# Shaping a Minibinder Against Pectate Lyase

The target is pectate lyase from Aspergillaceae: MKITNTLPLAFFLLASAAADAEPDKENIHPVNTVRVQLANDQSGANANKQVPTDGVKHSIDSLWGDTAVARHGVVFATSAQLTANFQNTACTISQPPKVHAELDSQRTWVSLDGGKVVELDHGFITCHHT

The starting minibinder: EPFIFYYQLITNGNFFFARFFENKKFLTLTILIGTKSGLSVQKRFKGKAKNEKERERERKRYLLIYKIMKKIFLLLFQ

A model of the two together, with the target as the first chain:
């Protein structure tokens, strides 16, 4: 029964959304951050990190260098996504000259280079409230 | 050769996002649901396919999952 195989999963996902203990659902917040996922769609790797919404450039390798999207401290990704706490938030991913990507509450997912794997060895992310 | 499809729906600050990716080796479906309060969940489905018949079967499975999840989101957050 193909339908049977998907119904428990859909219920689980919704129960997780309603009862999930995600850190960003709390009113306790000395930390103004947005959760950003980098993904390598070619390898299937992904990782989420909290990025400060302080308008400061943060090195992509410093944030994701210890995650599944990195090898030897260097990040390899195809796409980025805002995954939590992004209402009234905008982010820019930049690695001149070729990589420039903008994300916000209306466009939460972006391909960094048309589906190609990008080596983000000198890239930055900047996030701020809008 | 890789195929990417995505869909996003936003209503009253709540959002539904789905992304489908396919290449010769595997297919993935990523579903992200978030509320205006900042609560969010992500689920990622990954399937392997050896041939075109298996790929078509997995596409149909992922389409069904996508339709069910979208319907549930609309029922909950209209």
């Amino acid at each position: 029964m193909k339908i049977t195989n998907t119904l428990p999963l859909a219920f689980f996902l919704l129960a997780s959304a309603a009862a999930d203990a995600e850190p960003d659902k709390e009113n306790i917040h000395p930390v103004n951050t947005v959760r950003v996922q980098l993904a390598n769609d070619q390898s299937g790797a992904n990782a989420n990190k909290q990025v400060p919404t302080d308008g400061v450039k943060h090195s992509i390798d410093s944030l994701w260098g210890d995650t599944a999207v990195a090898r030897h401290g260097v990040v390899f990704a195809t796409s980025a996504q805002l995954t939590a706490n992004f209402q009234n938030t905008a982010c820019t991913i930049s690695q001149p000259p070729k990589v420039h990507a903008e994300l916000d509450s209306q466009r939460t997912w972006v391909s960094l280079d048309g589906g190609k794997v990008v080596e983000l060895d000198h890239g930055f992310i900047t996030c701020h409230h809008t | 050769e890789p195929f990417i499809f995505y869909y996003q729906l936003i209503t009253n600050g709540n959002f539904f996002f789905a992304r489908f990716f396919e290449n010769k080796k595997f297919l993935t479906l990523t579903i992200l649901i978030g509320t205006k309060s900042g609560l969010s969940v992500q689920k990622r489905f990954k399937g392997k396919a050896k041939n075109e018949k298996e790929r078509e079967r997995e596409r149909k499975r992922y389409l069904l999952i996508y339709k069910i999840m979208k319907k549930i989101f609309l029922l909950l957050f209209q």

Every structure and binding outcome here is a computational prediction, and none has been measured in the laboratory.

## The binder's sheet and its surroundings

Q: What happens when the binder takes I31W in strand 3 and K46L in strand 4?

A: Predicted affinity is lower, so the starting design remains the running best. I31 has no lasting target contact, and K46 only grazes the target's S43 and G44. The variant cannot be placed reliably, leaving the cause unclear.

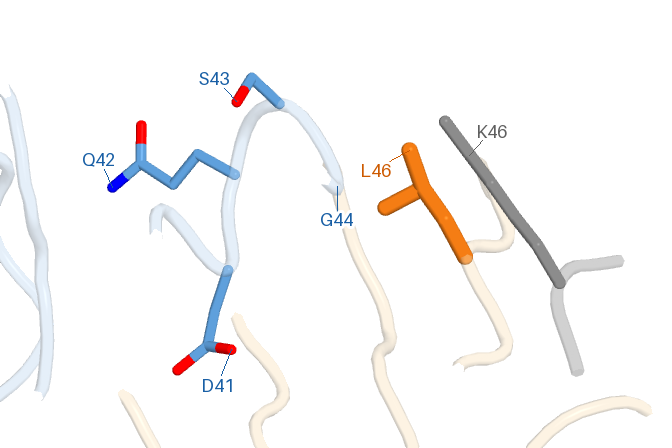
K46L beside target Q42, S43 and G44, with the old side chain gray, the new one orange and target residues blue. Only one of the repeated predictions is pictured each time, with dashes for its possible hydrogen bonds; the text counts only contacts that most of the models share.

Q: How does P2R, in a loop, fare with I65Y in the helix?

A: The pair underperforms in silico. P2 merely brushes target Q42 and I65 has no regular partner, so the old contacts explain little.

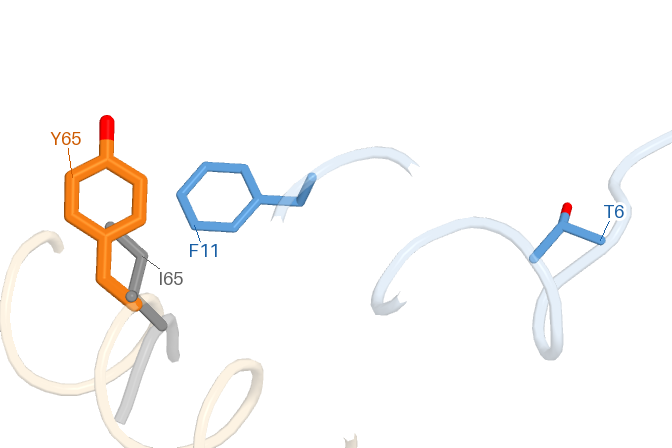
I65Y near target T6 and F11.

Q: What if two aromatic rings are replaced, through Y6R in strand 1 and F17L in strand 2?

A: Predicted affinity is far lower. Both rings rest against target W109, and F17 also meets target Q81. Their flat faces probably suit the broad tryptophan, and no dependable binding mode emerges without them.

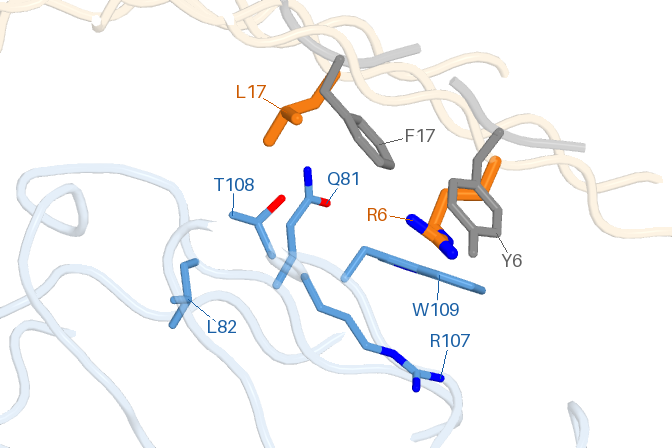
Y6R and F17L around target Q81, T108 and W109.

Q: And I10R in strand 1, with F26Y in strand 3?

A: This step underperforms badly in silico. I10 lies against target Q106, and F26 against target Q42. An added charge or hydroxyl may be costly to shield from water there, though the variant's placement is too uncertain to tell.

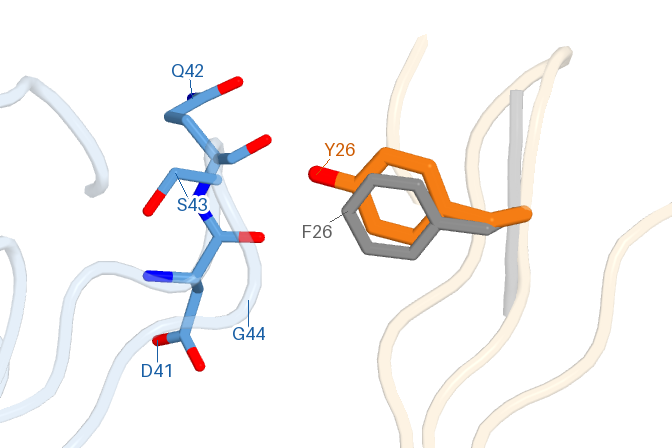
F26Y, overlaid on the earlier pose, beside target D41 through G44.

Q: What does I10K do alongside the helix mutation L63F?

A: Predicted affinity is again far lower. L63 makes no consistent target contact, which puts suspicion on losing I10 from target Q106. Both positive replacements suggest that position 10 prefers a nonpolar side chain, although neither is tested alone.

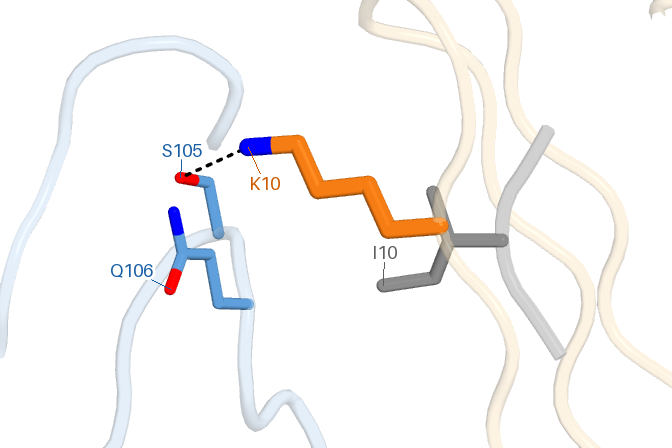
I10K next to target S105 and Q106.

## Strand 4 and the central strands

Q: Suppose the binder takes K46I, with L64V in the helix?

A: Predicted affinity is essentially unchanged, and the starting design stays. The light touch on target S43 and G44 disappears, while the binder shifts and its K43 meets target A17. Position 64 has no stable contact either way.

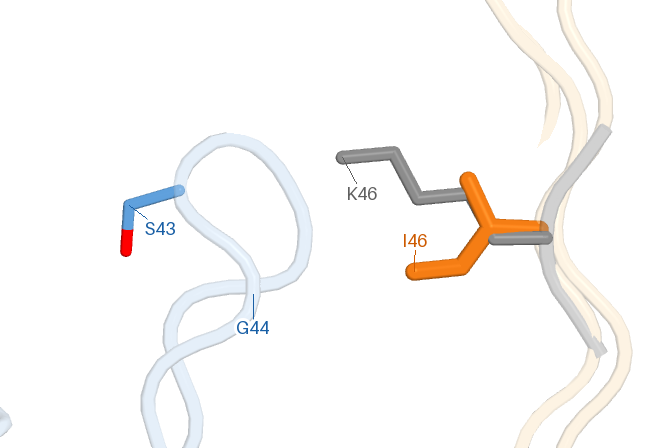
K46I beside target S43 and G44.

Q: What comes of L32R in strand 3 and S40Q in strand 4?

A: They underperform in silico. L32 leans on target T83, while S40 hydrogen-bonds to that residue's backbone and sits against target A84. Either mutation could disturb this close fit, but there is no trustworthy new pose to inspect.

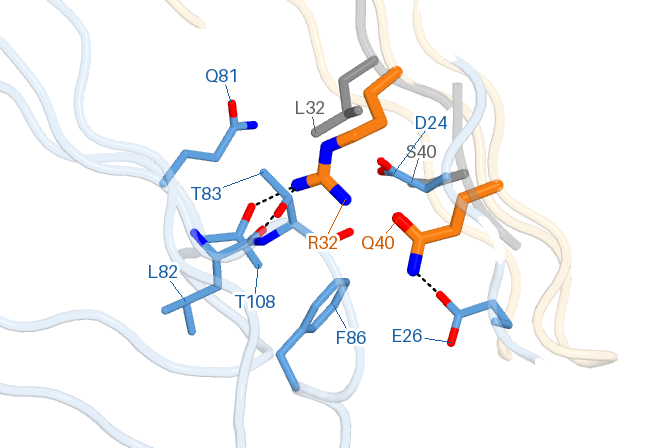
L32R and S40Q among target D24, Q81, T83 and F86.

Q: What if S40Q is paired with F45I instead?

A: Predicted affinity is lower here too. F45 has no persistent target contact, so the shared mutation is the likelier cause. Glutamine may fail to reproduce serine's short hydrogen bond to the target backbone.

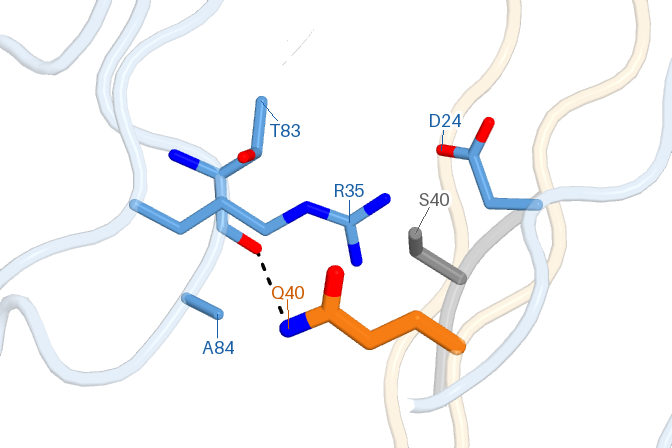
S40Q near target D24, R35, T83 and A84.

Q: How do F17K and L32M compare with the running best?

A: The variant underperforms in silico. Methionine keeps the nonpolar character that L32 offers target T83, whereas lysine replaces a ring on target Q81 and W109 with a flexible, charged chain. That looks the more disruptive change, though the new geometry is unresolved.

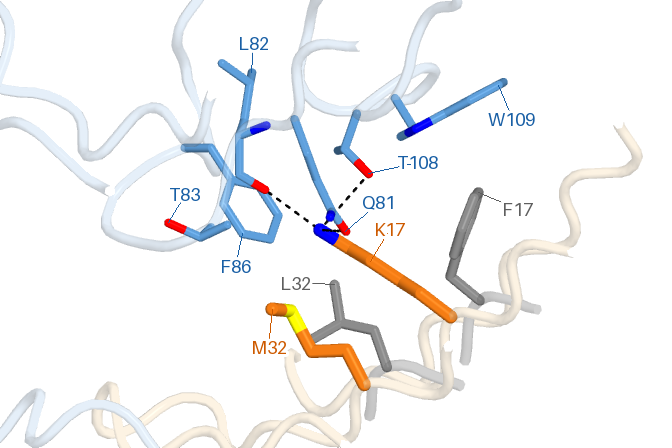
F17K and L32M facing target Q81, T83 and W109.

Q: What about P2L together with R19L in strand 2?

A: Predicted affinity is much lower. P2 is marginal, but R19 forms a salt bridge with target D41 and lies against target W109. Leucine cannot pair with an acid, which plausibly accounts for much of the loss.

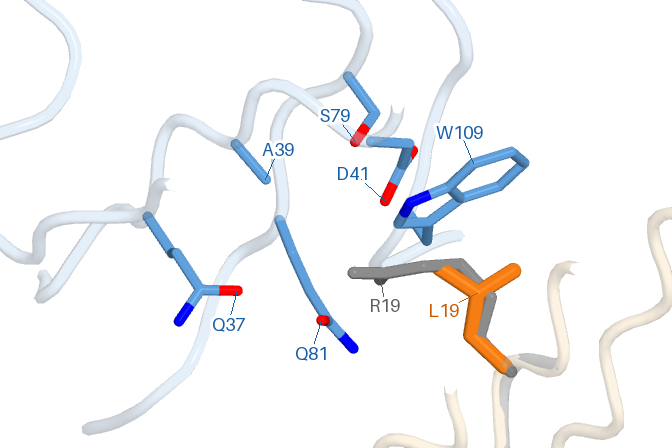
R19L, superimposed on the earlier pose, near target D41, Q81 and W109.

Q: What follows from S40R and K46H, both in strand 4?

A: Predicted affinity is far higher, and this becomes the running best. Where lysine only grazed, H46 nestles against target S43 and G44 and hydrogen-bonds to the S43 backbone. R40 gives up serine's backbone bond and just reaches target A21 and N27.

The binder also shifts: its Y6 gains hydrogen bonds to target Q81 and T108, its F21 meets target G115, and its L32 leaves target T83. Histidine's compact polar ring seems suited to the loop, but the credit cannot be divided between the mutations.

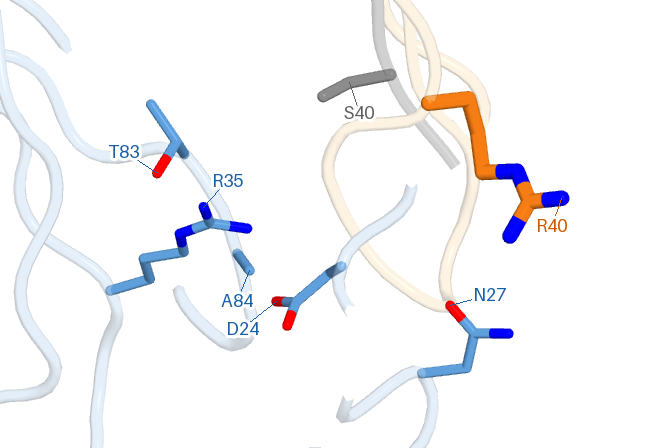
S40R with target D24, N27, R35, T83 and A84.

Q: Building on that design, what do F21D in strand 2 and L32V do?

A: They underperform heavily in silico, with no convincing placement. F21 covers target D41, Q42 and G115, so aspartate would remove a broad surface and put one acid beside another. Valine may also fall short of target Q81, which L32 now touches.

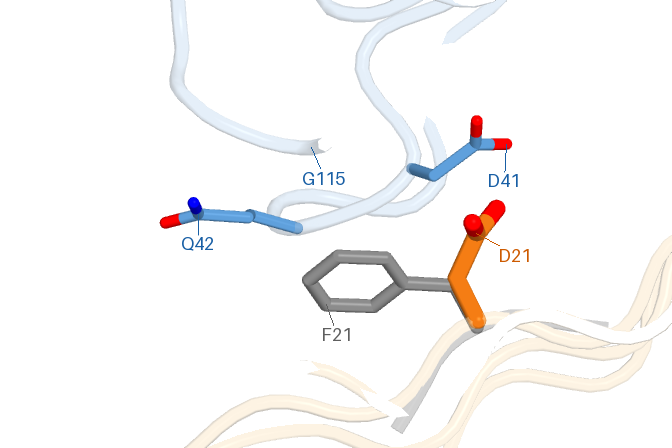
F21D, laid over the earlier pose, beside target D41, Q42 and G115.

Q: What if H46K brings back the lysine, together with F17A?

A: Predicted affinity is far lower. F17 now contacts target Q81, F86 and T108, while alanine scarcely reaches Q81. K46 bonds to the backbone of target Q42 in place of histidine's fit against S43 and G44. Binder L39 also loses a backbone bond with target T83, and new hydrogen bonds from binder R19 and R40 apparently cannot compensate.

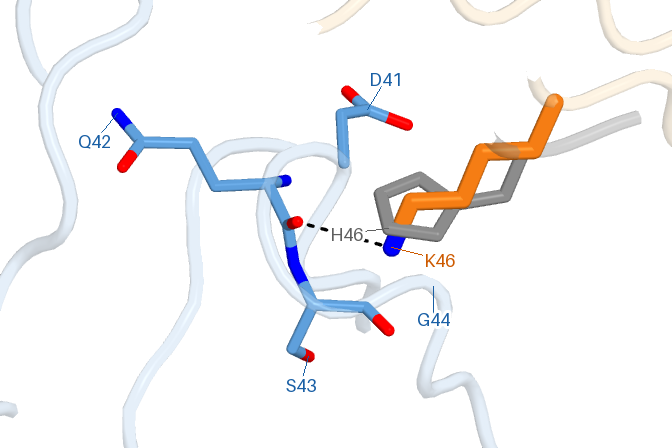
H46K along target D41 through G44.

## Around target Q37, N46 and F86

Q: How does the binder respond to F15Y in strand 2 and Q42E in strand 4?

A: It outperforms in silico, and both mutations join the running best. Y15 keeps a ring against target F86 and adds hydrogen bonds to target Q81 and T108, which binder Y6 relinquishes. Binder E42 retains the bond to target Q37 but drops the one to N46. Meanwhile, binder F17 moves from target F86 to W109, and binder R19 bonds to target Q81. The gain may lie in this rearranged network.

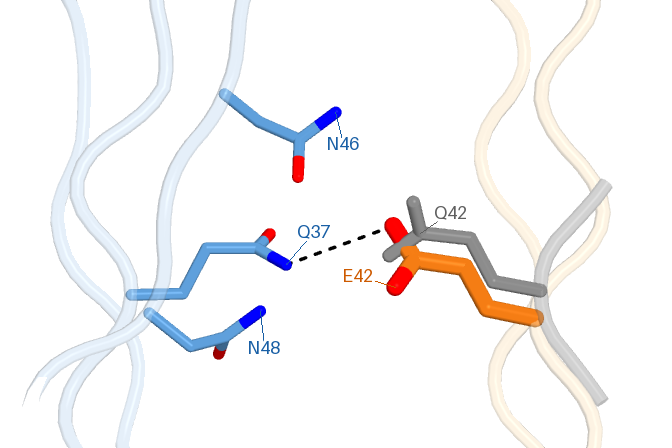
Binder Q42E facing target Q37, N46 and N48.

Q: What is the effect of T35D in strand 3 with R44Q in strand 4?

A: Predicted affinity is higher, and both are carried forward. Position 35 has no firm contact on either side of this step. R44 bonded to target Q37 and rested on N46, whereas Q44 hydrogen-bonds to target N46 and the backbone of G44, lying against that glycine. The shorter amide, able to donate and accept hydrogen bonds, may fit better.

As the pose adjusts, binder Y6 regains target T108, Q8 bonds to the backbone of target S105, and I10 meets target F86. Y15 loses its bonds to target Q81 and T108, so those appear dispensable.

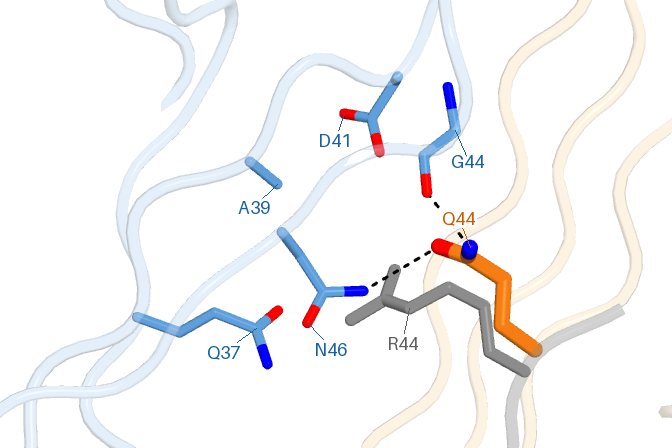
R44Q among target Q37, G44 and N46.

Q: What happens with Y15I and, in strand 3, I33M?

A: The pair underperforms in silico. Y15 touches target F86 and now bonds to the backbone of target T83, and isoleucine keeps neither contact. Position 33 stays unengaged, while a shift costs binder Y6 and Q8 hydrogen bonds. Losing the tyrosine is the likelier cause.

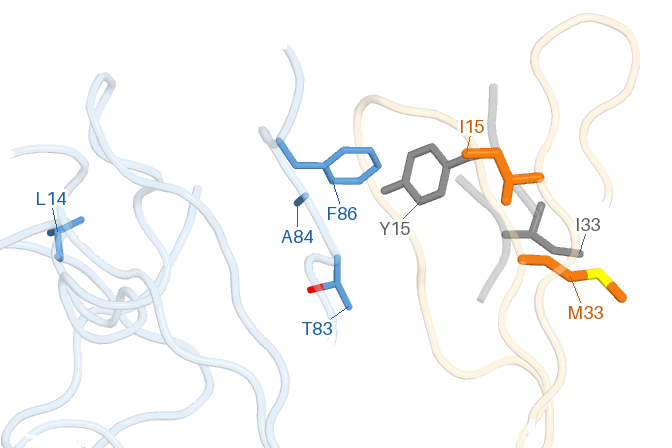
Y15I and I33M with target L14, T83, A84 and F86.

## The margins of the interface

Q: What do the strand 4 neighbours R40D and V41F bring?

A: Predicted affinity is far lower. By now R40 forms a salt bridge with target D24 and lies against target A84 and R35, despite the latter's like charge. D40 pairs with R35 instead, and F41 finds a new contact on target F11. Both look attractive locally, but the binder moves and its Q8 loses bonds to the backbone of target S105 and T108, which may outweigh them.

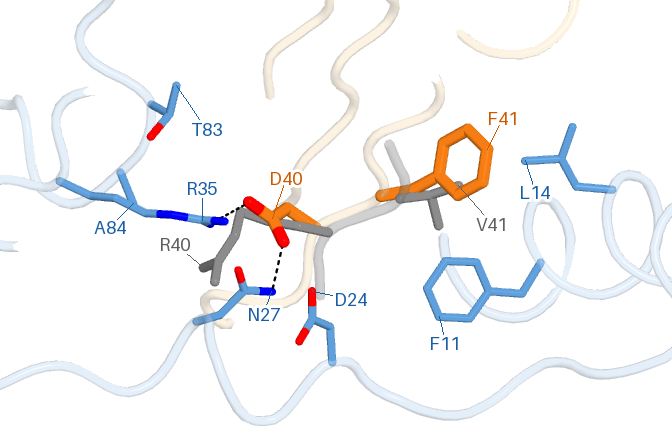
R40D and V41F near target F11, D24, R35 and A84.

Q: How about N23G in a loop, combined with I33T?

A: This step underperforms by a wide margin in silico. N23 only skims target Q42, and neither I33 nor the replacements hold a target contact. Yet the pose changes, and binder Y6 and Q8 lose contacts at target T108 and S105. A looser loop or less hydrophobic strand might alter the binder's shape, but the direct contacts offer no explanation.

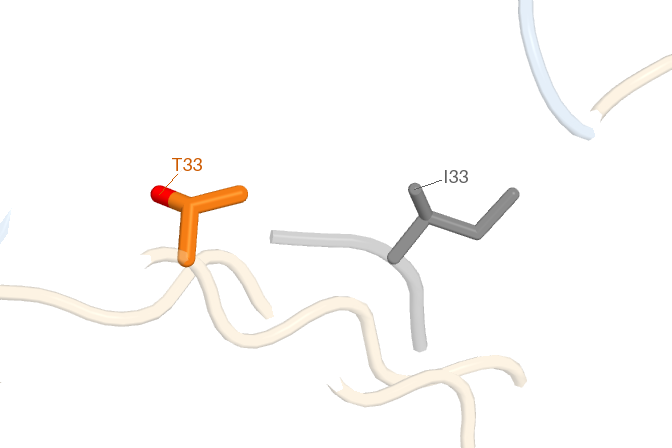
I33T, with the old binder overlaid on the new pose and no target residue near enough to draw.

## The whole interface

The overall best carries F15Y, T35D, S40R, Q42E, R44Q and K46H. Its interface is confidently modelled, and its predicted affinity is far higher than the starting design's.

Its sequence: EPFIFYYQLITNGNYFFARFFENKKFLTLTILIGDKSGLRVEKQFHGKAKNEKERERERKRYLLIYKIMKKIFLLLFQ

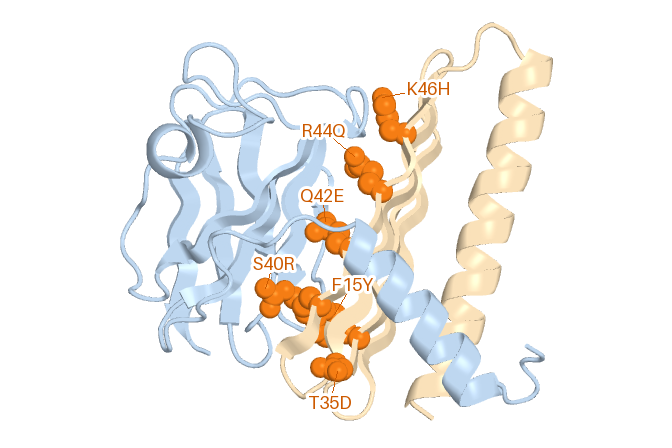
The final complex, with the target pale blue, the binder pale orange and side chains that differ from the start as orange spheres.

The predictions favor a sheet that covers the target's W109 and F86 with nonpolar and aromatic side chains: binder I4 and Y6 on the tryptophan, and I10, Y15 and F17 on the phenylalanine. They also favor arginine at 19 to pair with target D41, and phenylalanines at 21 and 26 against target Q42.

Around that patch, the favored side chains are polar. Binder Q8 bonds to target S105 and T108, E42 to target Q37, and Q44 and H46 to the target backbone at G44 and S43, while R40 pairs with target D24.

Because mutations come in pairs, individual preferences remain inferences. The predictions argue against removing the rings at binder positions 6, 15, 17 and 21, placing positive charge at 10, making 19 nonpolar, or using glutamine or aspartate at 40. They also disfavor changes, even distant ones, that pull strand 1 out of its hydrogen bonds with the target's S105 to T108 loop.